# Engineering an antibody Fv against acylphosphatase

The target is acylphosphatase from Halobacteroidaceae.

Target sequence: MSTTSAIKAVVKGRVQGVGYRAFTHQKATKLGLRGYVRSSDGNEVEVIAEGEKESLEELVDLLETGPTRAEINEVKWEWIDATDDYIRFAIKY

Starting Fv, with VH and VL each numbered sequentially: VH: QVQLVQSGAEVKKPGASVKVSCKAFGYTFTHYFMHWVRQAPGQGLEWVGWIYPSDGMTNYAQKFQGRVTMTRDTSISTAYMELSRLRSDDTAVYYCARKDAPTKALDIWGQGTMVTVSS VL: DIQMTQSPSSVSASVGDRVTIACRASESIGTKVNWYQQRPGKAPQLLIYAASNLQSGVPSRFSGSGSGTDFTLTINSLQPEDFATYYCQQLLGRYATFGGGTKLEIK

Co-folded model of the target and the binder:
């Protein structure tokens, strides 16, 4: 029954220092997703999320929307194999 | 069956407000952004804004900022758009439309609500 | 924010013709363009999403292409039901923008 899906997303743009990680954490947690969000090299944010396929598709839409102060140039994402190793959605520093 | 059903036509005087409703059927209302789009007679489509029903987050086109308010009642799967300080050039058909998350497109549209503003 | 410029504003064509409608974004939007058909007196209907993918139930005579800033909708072998107004739309980020529309009229 538990068909766990997973995505990896990389978000480019003005997405650091604008509340993007907190936005992502809040939305992913409410969707019941597990994984993490972190800032990565340059002006990028990386997201790993696992859970229900429909919730992951909704998360991608939210990642493309972002918080008010973000300017999103690109969201590259792909389906990946789920690890089932996460118990919550976290912000990594 | 997935559908959006809007409230009926309205006739208003300049300076008044109008509140249009859009009831969702056949899908989980809180999982999809809801957009509002209007069309003046003989004119093109004009985006008004969106609401994310799960938490009520909104975003409005600059032209409508300060005059439009979008709300929702998740207990009855209904979105609302209220436009205040109406003027004659607000005469239009107002549509609600669901944004599908996988396609990123407005895949389901309401039937439209005609709002006429005249003295 | 992002503006969508659509051309031509109208086109006159006959059943069986091939018609191409153009849309240009004021900045690069990848493939984040949707196309809608609106018949007189009706709500718009989704035709194409993500520049080139046909929505379920849309006839294969419709096709879309483009990326970056320049996008096209092509209708091969026009049918009587295709005489309508067509809109492009971008939906990237926090805003949505429609093109001005292209009215396709029977010659």
């Amino acid at each position: 029954m538990s068909t766990t899906s997973a995505i990896k997303a990389v978000v480019k743009g003005r997405v650091q220092g604008v509340g993007y990680r907190a936005f992502t954490h809040q939305k992913a947690t409410k969707l019941g997703l597990r994984g993490y969000v972190r800032s990565s090299d340059g002006n990028e944010v990386e997201v790993i999320a696992e859970g229900e396929k429909e919730s992951l598709e909704e998360l991608v839409d939210l990642l493309e929307t972002g918080p008010t102060r973000a300017e999103i140039n690109e969201v590259k994402w792909e389906w990946i194999d789920a690890t089932d190793d996460y118990i919550r959605f976290a912000i990594k520093y | 069956q997935v559908q959006l059903v809007q409230s009926g036509a309205e006739v208003k005087k300049p300076g008044a407000s109008v509140k249009v409703s859009c009831k969702a059927f056949g899908y989980t209302f809180t999982h999809y952004f809801m957009h509002w789009v209007r069309q003046a007679p003989g004119q093109g489509l004009e985006w008004v804004g969106w609401i994310y029903p799960s938490d009520g987050m909104t975003n409005y086109a600059q032209k409508f900022q300060g005059r439009v308010t979008m709300t929702r009642d998740t207990s009855i799967s209904t979105a609302y758009m209220e436009l205040s300080r109406l003027r004659s050039d607000d005469t239009a058909v107002y549509y609600c439309a669901r944004k599908d998350a996988p396609t990123k497109a407005l895949d389901i549209w309401g039937q439209g609500t005609m709002v006429t503003v005249s003295s | 924010d992002i503006q969508m410029t659509q051309s031509p504003s109208s086109v006159s064509a006959s059943v069986g013709d091939r018609v191409t409608i153009a849309c240009r974004a004021s900045e690069s939007i990848g493939t984040k363009v949707n196309w809608y058909q609106q018949r007189p007196g009706k709500a718009p209907q989704l035709l194409i999403y993500a520049a080139s993918n046909l929505q379920s139930g849309v006839p294969s005579r419709f096709s879309g292409s483009g990326s970056g800033t320049d996008f096209t909708l092509t209708i091969n072998s026009l049918q009587p039901e295709d005489f309508a107004t067509y809109y492009c739309q971008q939906l990237l980020g926090r805003y949505a923008t429609f093109g001005g529309g292209t009215k396709l009229e029977i010659k």

All structures and binding effects described here are computed predictions, not experimental measurements.

## VH CDR1 and CDR2

The first mutant, VH His31Arg, replaces a histidine that only grazes target Glu58. Predicted affinity increases, and this mutant becomes the parent, the design on which further replacements are made. The arginine forms salt bridges with target Glu52 and Glu58 and a hydrogen bond to Ser55. Its length and positive charge probably suit this acidic patch.

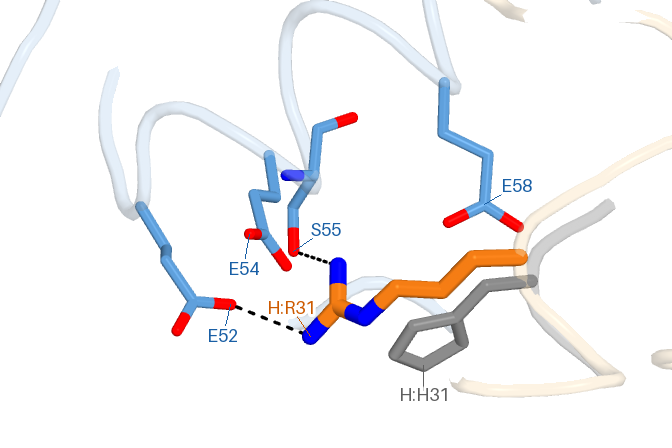
VH His31Arg near target Glu52, Glu54, Ser55 and Glu58, with the old side chain gray, the new one orange and target residues blue. Each close-up shows one of several predicted models, with close polar atoms joined by dashes; the discussion ignores those that don't recur across predictions.

VH Asp55Thr changes the salt-bridge partner of target Lys27. Computed binding goes down sharply, and the parent is kept. The mutant cannot be placed reliably on the target, so lost charge pairing is only a plausible explanation.

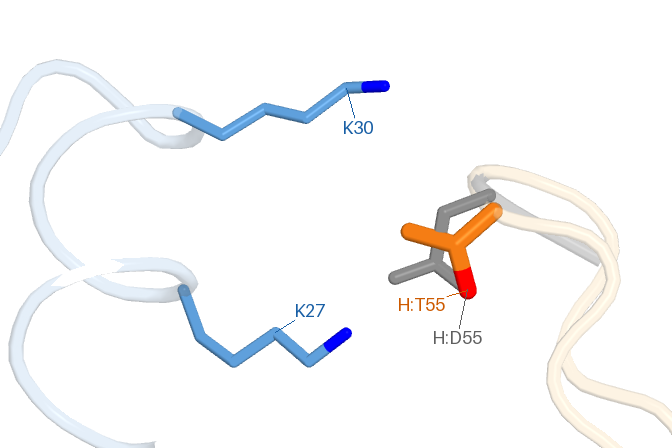
VH Asp55Thr beside target Lys27 and Lys30.

## The central contacts and their surroundings

VH Lys104His replaces a lysine that rests against target Glu64. The modelled interface improves, and the histidine is carried forward. It hydrogen-bonds to target Asp61 and Glu64, while VL Gly93 gains a backbone hydrogen bond with that glutamate. Well-placed polar bonds seem to matter more here than charge alone.

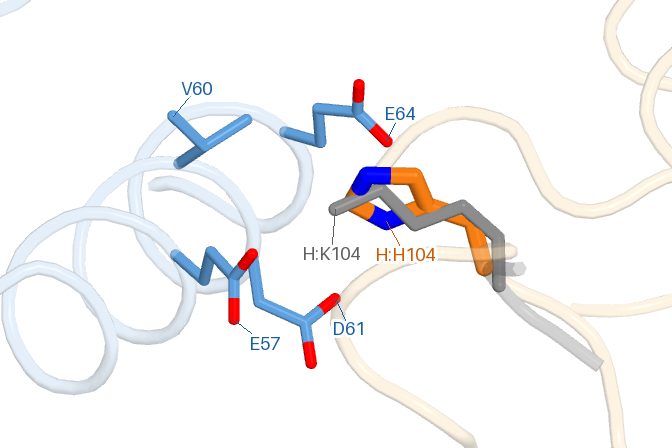
VH Lys104His with target Glu57, Val60, Asp61 and Glu64.

VH Tyr52Leu removes a ring that lies against target Glu58 and Leu62, along with its hydrogen bond to Glu58. The mutant is expected to be a much weaker binder and is set aside. Leucine scarcely reaches either residue, and VH Arg31 loses its salt bridge to target Glu58, suggesting that tyrosine also holds this glutamate in position.

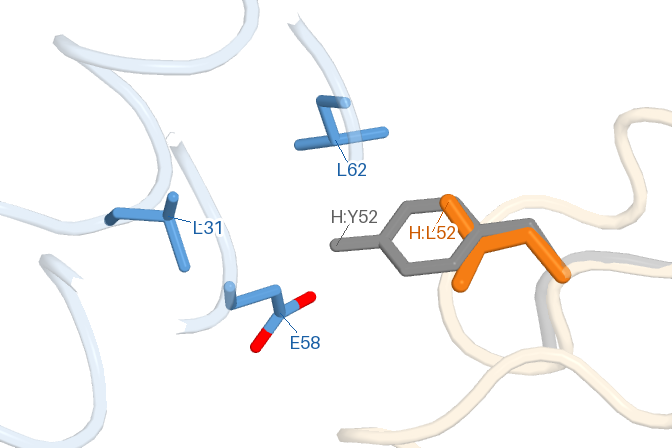
VH Tyr52Leu with target Leu31, Glu58 and Leu62.

VL Gly30Tyr adds a ring at a position without lasting target contact. Predicted affinity is essentially unchanged, so glycine stays. The tyrosine meets target Asn73, but VH His104 and VL Gly93 lose their hydrogen bonds to target Glu64, and these effects may cancel.

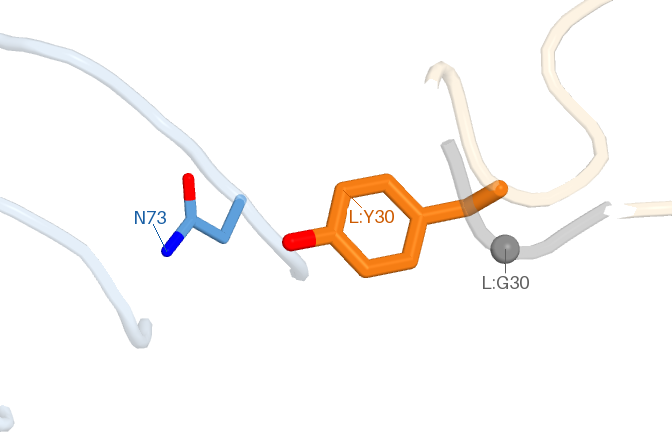
VL Gly30Tyr beside target Asn73.

## The CDR3 loops

In VH Lys99Gln, a neutral amide replaces a lysine that forms a salt bridge with target Asp61. Computed binding goes up, making this the parent. Glutamine hydrogen-bonds to the same aspartate, and VH Pro102 regains a contact with target Glu57. One possible reason is that an amide costs less to withdraw from water than a charged amine.

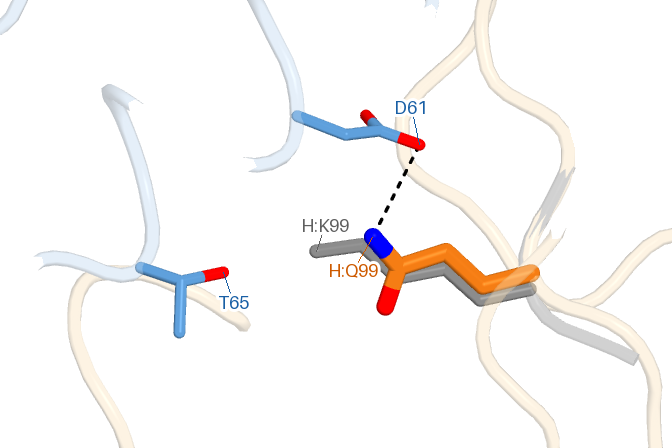
VH Lys99Gln with target Asp61 and Thr65.

VH Ala101Pro alters a small residue touching target Glu57. The modelled interface is about as good as before, and alanine is retained. Proline extends the contact to target Glu58 and Asp61, but VH Phe33 loses its contact with that aspartate, so packing may simply be redistributed.

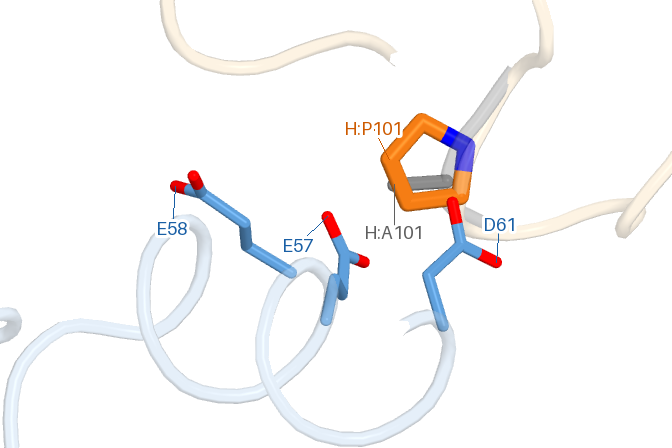
VH Ala101Pro with target Glu57, Glu58 and Asp61.

VL Gly93Lys puts a side chain on the residue whose backbone bonds to that of target Glu64. The replacement is predicted to weaken binding and is dropped. Lysine only brushes target Glu71, Ile72 and Asn73, while target Glu64 loses both the backbone bond and its hydrogen bond from VH His104. The loop may need glycine's small size or flexibility.

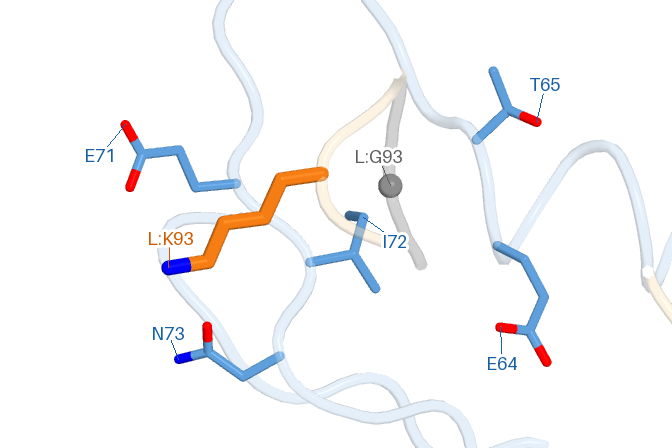
VL Gly93Lys near target Glu64, Thr65, Glu71, Ile72 and Asn73.

VL Gly93Leu gives the same backbone-bonded position a branched, hydrophobic side chain. Predicted affinity decreases greatly, and glycine again stays. Leucine contacts target Glu71, but the same hydrogen bonds disappear, and VL Leu92 also parts from target Ile72 and Asn73. This wider disturbance could explain the larger penalty.

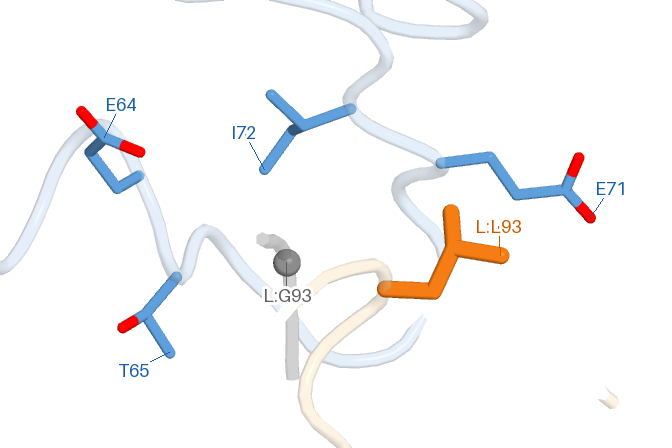
VL Gly93Leu near target Glu64, Thr65, Glu71 and Ile72.

VH His104Arg replaces the histidine that now touches and hydrogen-bonds to target Asp61 and Glu64. This mutant is expected to be a stronger binder and becomes the parent. Arginine forms a salt bridge with target Asp61, lies along Glu64 and hydrogen-bonds to Thr65, while VH Pro102 gains contacts with target Val60 and Trp77. These gains apparently outweigh the loss of the VL Gly93 backbone bond and of VL Leu92 packing.

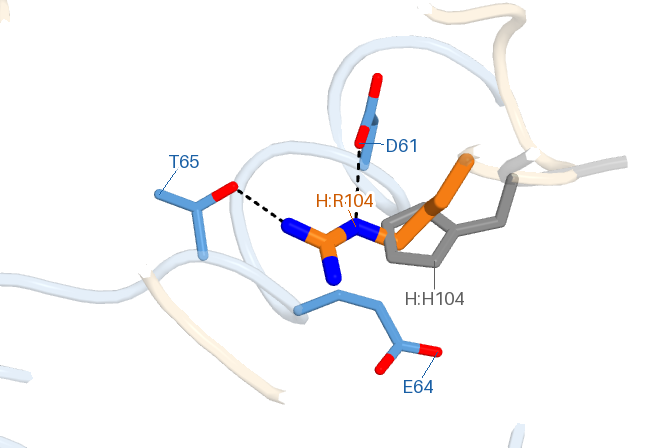
VH His104Arg with target Asp61, Glu64 and Thr65.

VH Arg104Tyr exchanges this link to target Asp61, Glu64 and Thr65 for an aromatic ring. The modelled interface deteriorates severely, so arginine remains. Tyrosine lies against target Asp61 and Glu64 and bonds to the latter's backbone, and the VL contacts return, but the salt bridge is gone. The position seems to favor a polar bond to target Asp61, which histidine and arginine make and lysine and tyrosine do not.

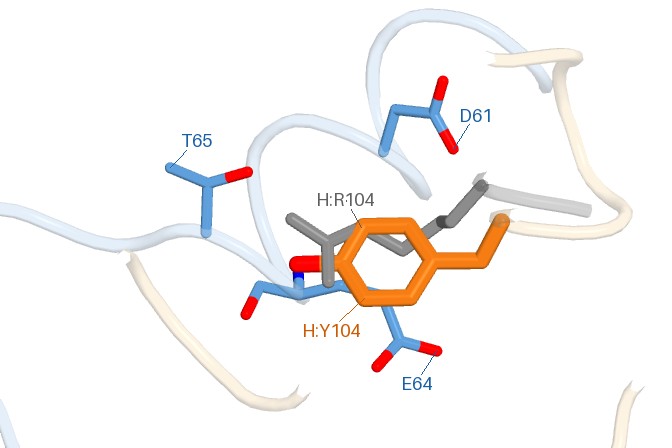
VH Arg104Tyr with target Asp61, Glu64 and Thr65.

## Along the target helix and its adjoining loop

VH Tyr52Ile returns to the tyrosine that bonds to target Glu58 and covers Leu62. Computed binding goes down, and the parent stands. Isoleucine keeps only a marginal contact with target Leu62. Like leucine, it probably lacks the reach and the hydroxyl that suit this site.

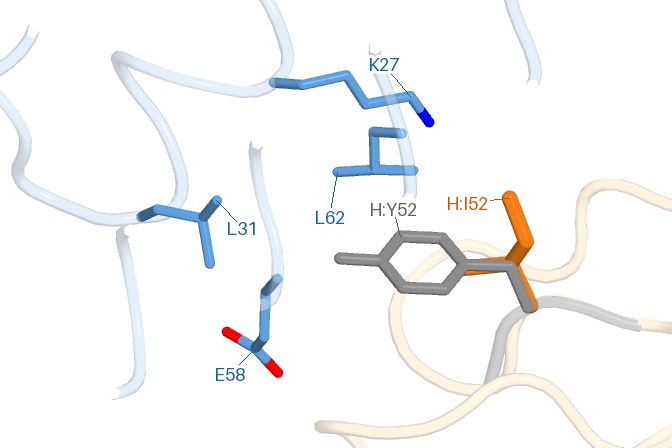
VH Tyr52Ile with target Lys27, Leu31, Glu58 and Leu62.

VL Arg94Leu replaces an arginine that stretches across target Thr65, Pro67 and Thr68, hydrogen-bonding to Thr68 and the Gly66 backbone. Predicted affinity decreases, and the replacement is discarded. Leucine still touches both threonines but makes neither bond, which suggests that hydrophobic contact alone is a poor substitute.

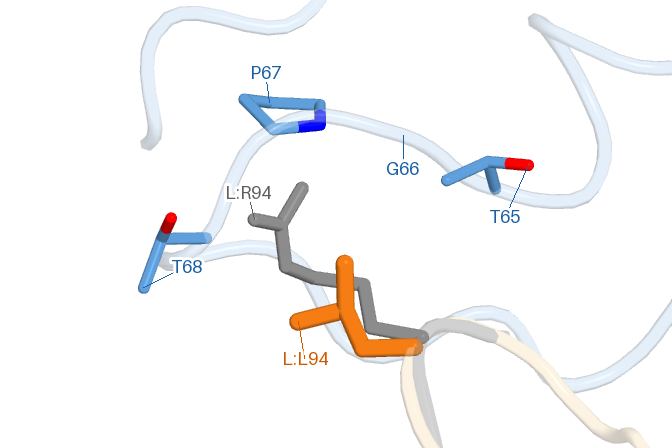
VL Arg94Leu against target Thr65, Gly66, Pro67 and Thr68.

VH Arg31Tyr changes a residue that now contacts target Glu54 and forms a salt bridge with Glu58. A weaker binder is expected, so arginine is kept. The ring settles against target Leu31 and Glu54 but cannot pair charges, consistent with this site preferring a cation.

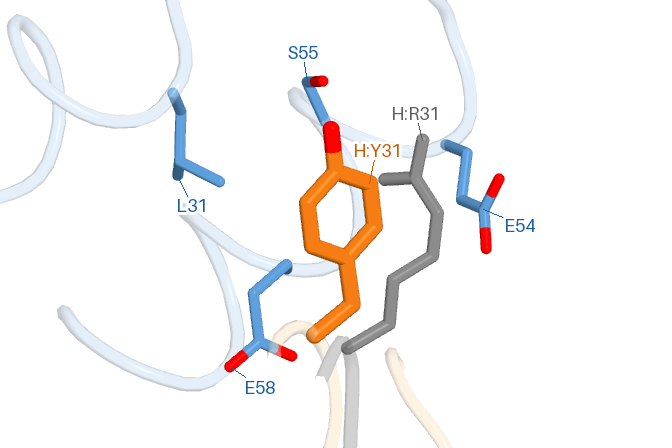
VH Arg31Tyr near target Leu31, Glu54, Ser55 and Glu58.

Next door, VH Thr30Ile alters a threonine at the edge of contact with target Glu58. Computed binding holds steady, and the parent is unchanged. Isoleucine is just as peripheral, which probably explains the lack of effect.

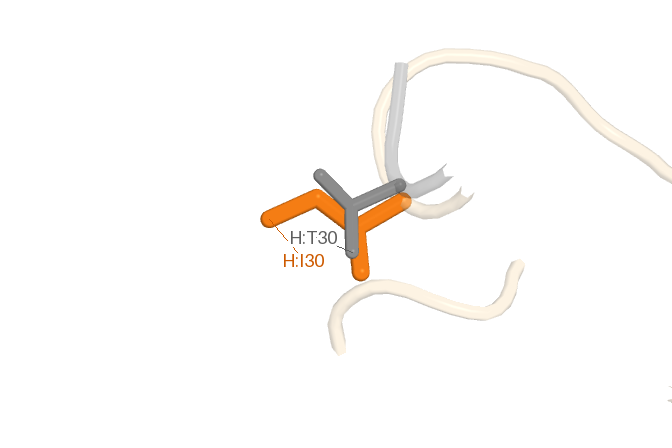
VH Thr30Ile, with no target residue near enough to draw.

VH Phe33Tyr adds a hydroxyl to a ring seated on target Asp61, Leu62 and Thr65. The modelled interface deteriorates, and phenylalanine stays. Tyrosine hydrogen-bonds to target Thr65 but no longer packs against it or Leu62, and VL Arg94 loses its bond to target Thr68. Accommodating the hydroxyl seems to cost more than the new bond returns.

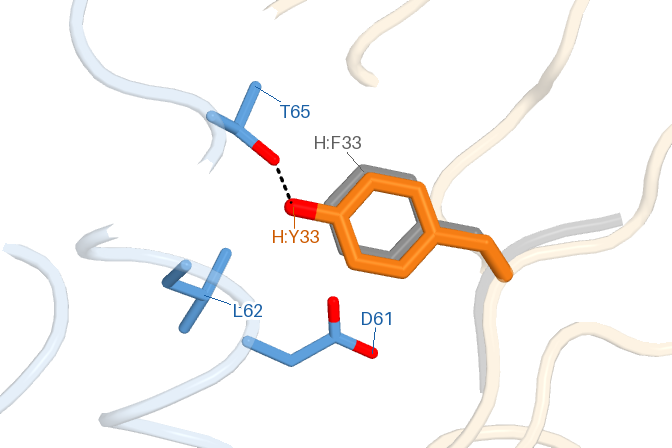
VH Phe33Tyr with target Asp61, Leu62 and Thr65.

VL Arg94Gly removes the whole side chain spanning target Thr65 to Thr68. This is predicted to weaken binding and is not carried forward. Only a faint contact with target Thr65 survives. Together with the leucine result, this suggests that the target loop favors a long hydrogen-bond donor.

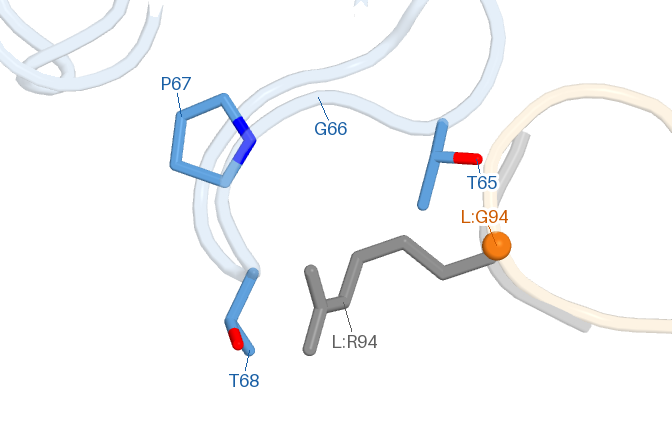
VL Arg94Gly against target Thr65, Gly66, Pro67 and Thr68.

VH Pro102Lys replaces a proline nestled against target Glu57, Val60 and Trp77. Predicted affinity hardly moves, and proline is retained. Lysine keeps only the contact with target Glu57, and the contacts do not explain why this loss is tolerated.

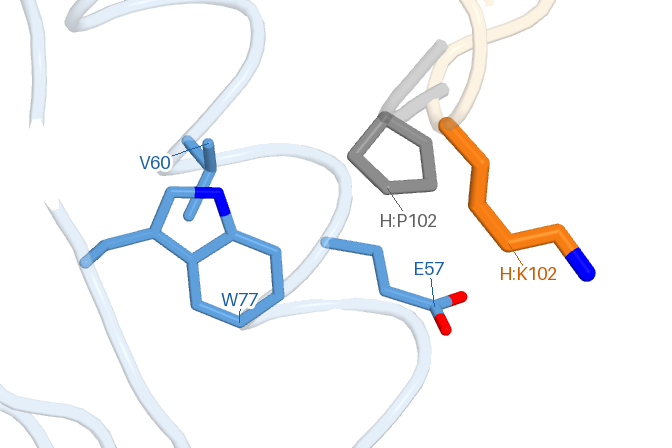
VH Pro102Lys with target Glu57, Val60 and Trp77.

## The whole interface

The best design is VH His31Arg/Lys99Gln/Lys104Arg, with VL unchanged. Its interface is modelled with confidence, and it is expected to be a much stronger binder than the starting Fv.

Final sequences: VH: QVQLVQSGAEVKKPGASVKVSCKAFGYTFTRYFMHWVRQAPGQGLEWVGWIYPSDGMTNYAQKFQGRVTMTRDTSISTAYMELSRLRSDDTAVYYCARQDAPTRALDIWGQGTMVTVSS VL: DIQMTQSPSSVSASVGDRVTIACRASESIGTKVNWYQQRPGKAPQLLIYAASNLQSGVPSRFSGSGSGTDFTLTINSLQPEDFATYYCQQLLGRYATFGGGTKLEIK

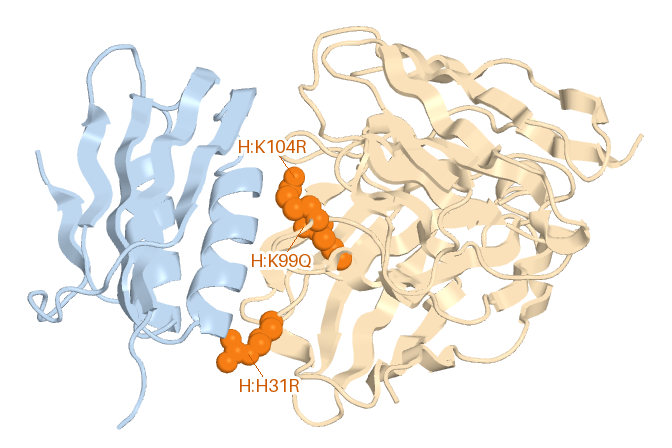
The final complex, with the target pale blue, the Fv pale orange and side chains that differ from the start as orange spheres.

The predictions favor a binder that meets the target's acidic helix with well-placed polar groups: arginine at VH 31 and tyrosine at VH 52 for target Glu58, and glutamine at VH 99 and arginine at VH 104 for target Asp61. Positive charge alone appears insufficient, since lysine is outperformed at both VH 99 and VH 104.

Around these positions, they favor a nonpolar ring at VH 33 over target Leu62, an acid at VH 55 opposite target Lys27, and arginine at VL 94 along the target loop. VH Trp50, VH Ser54, VH Met57 and VL Lys32 also make contacts but remain untested, while the replacements tried at VH 30, 101 and 102 and VL 30 matter little.

The models disfavor aliphatic residues at VH 52, tyrosine at VH 31, 33 or 104, threonine at VH 55, bulky side chains at VL 93, and loss of the hydrogen-bonding side chain at VL 94.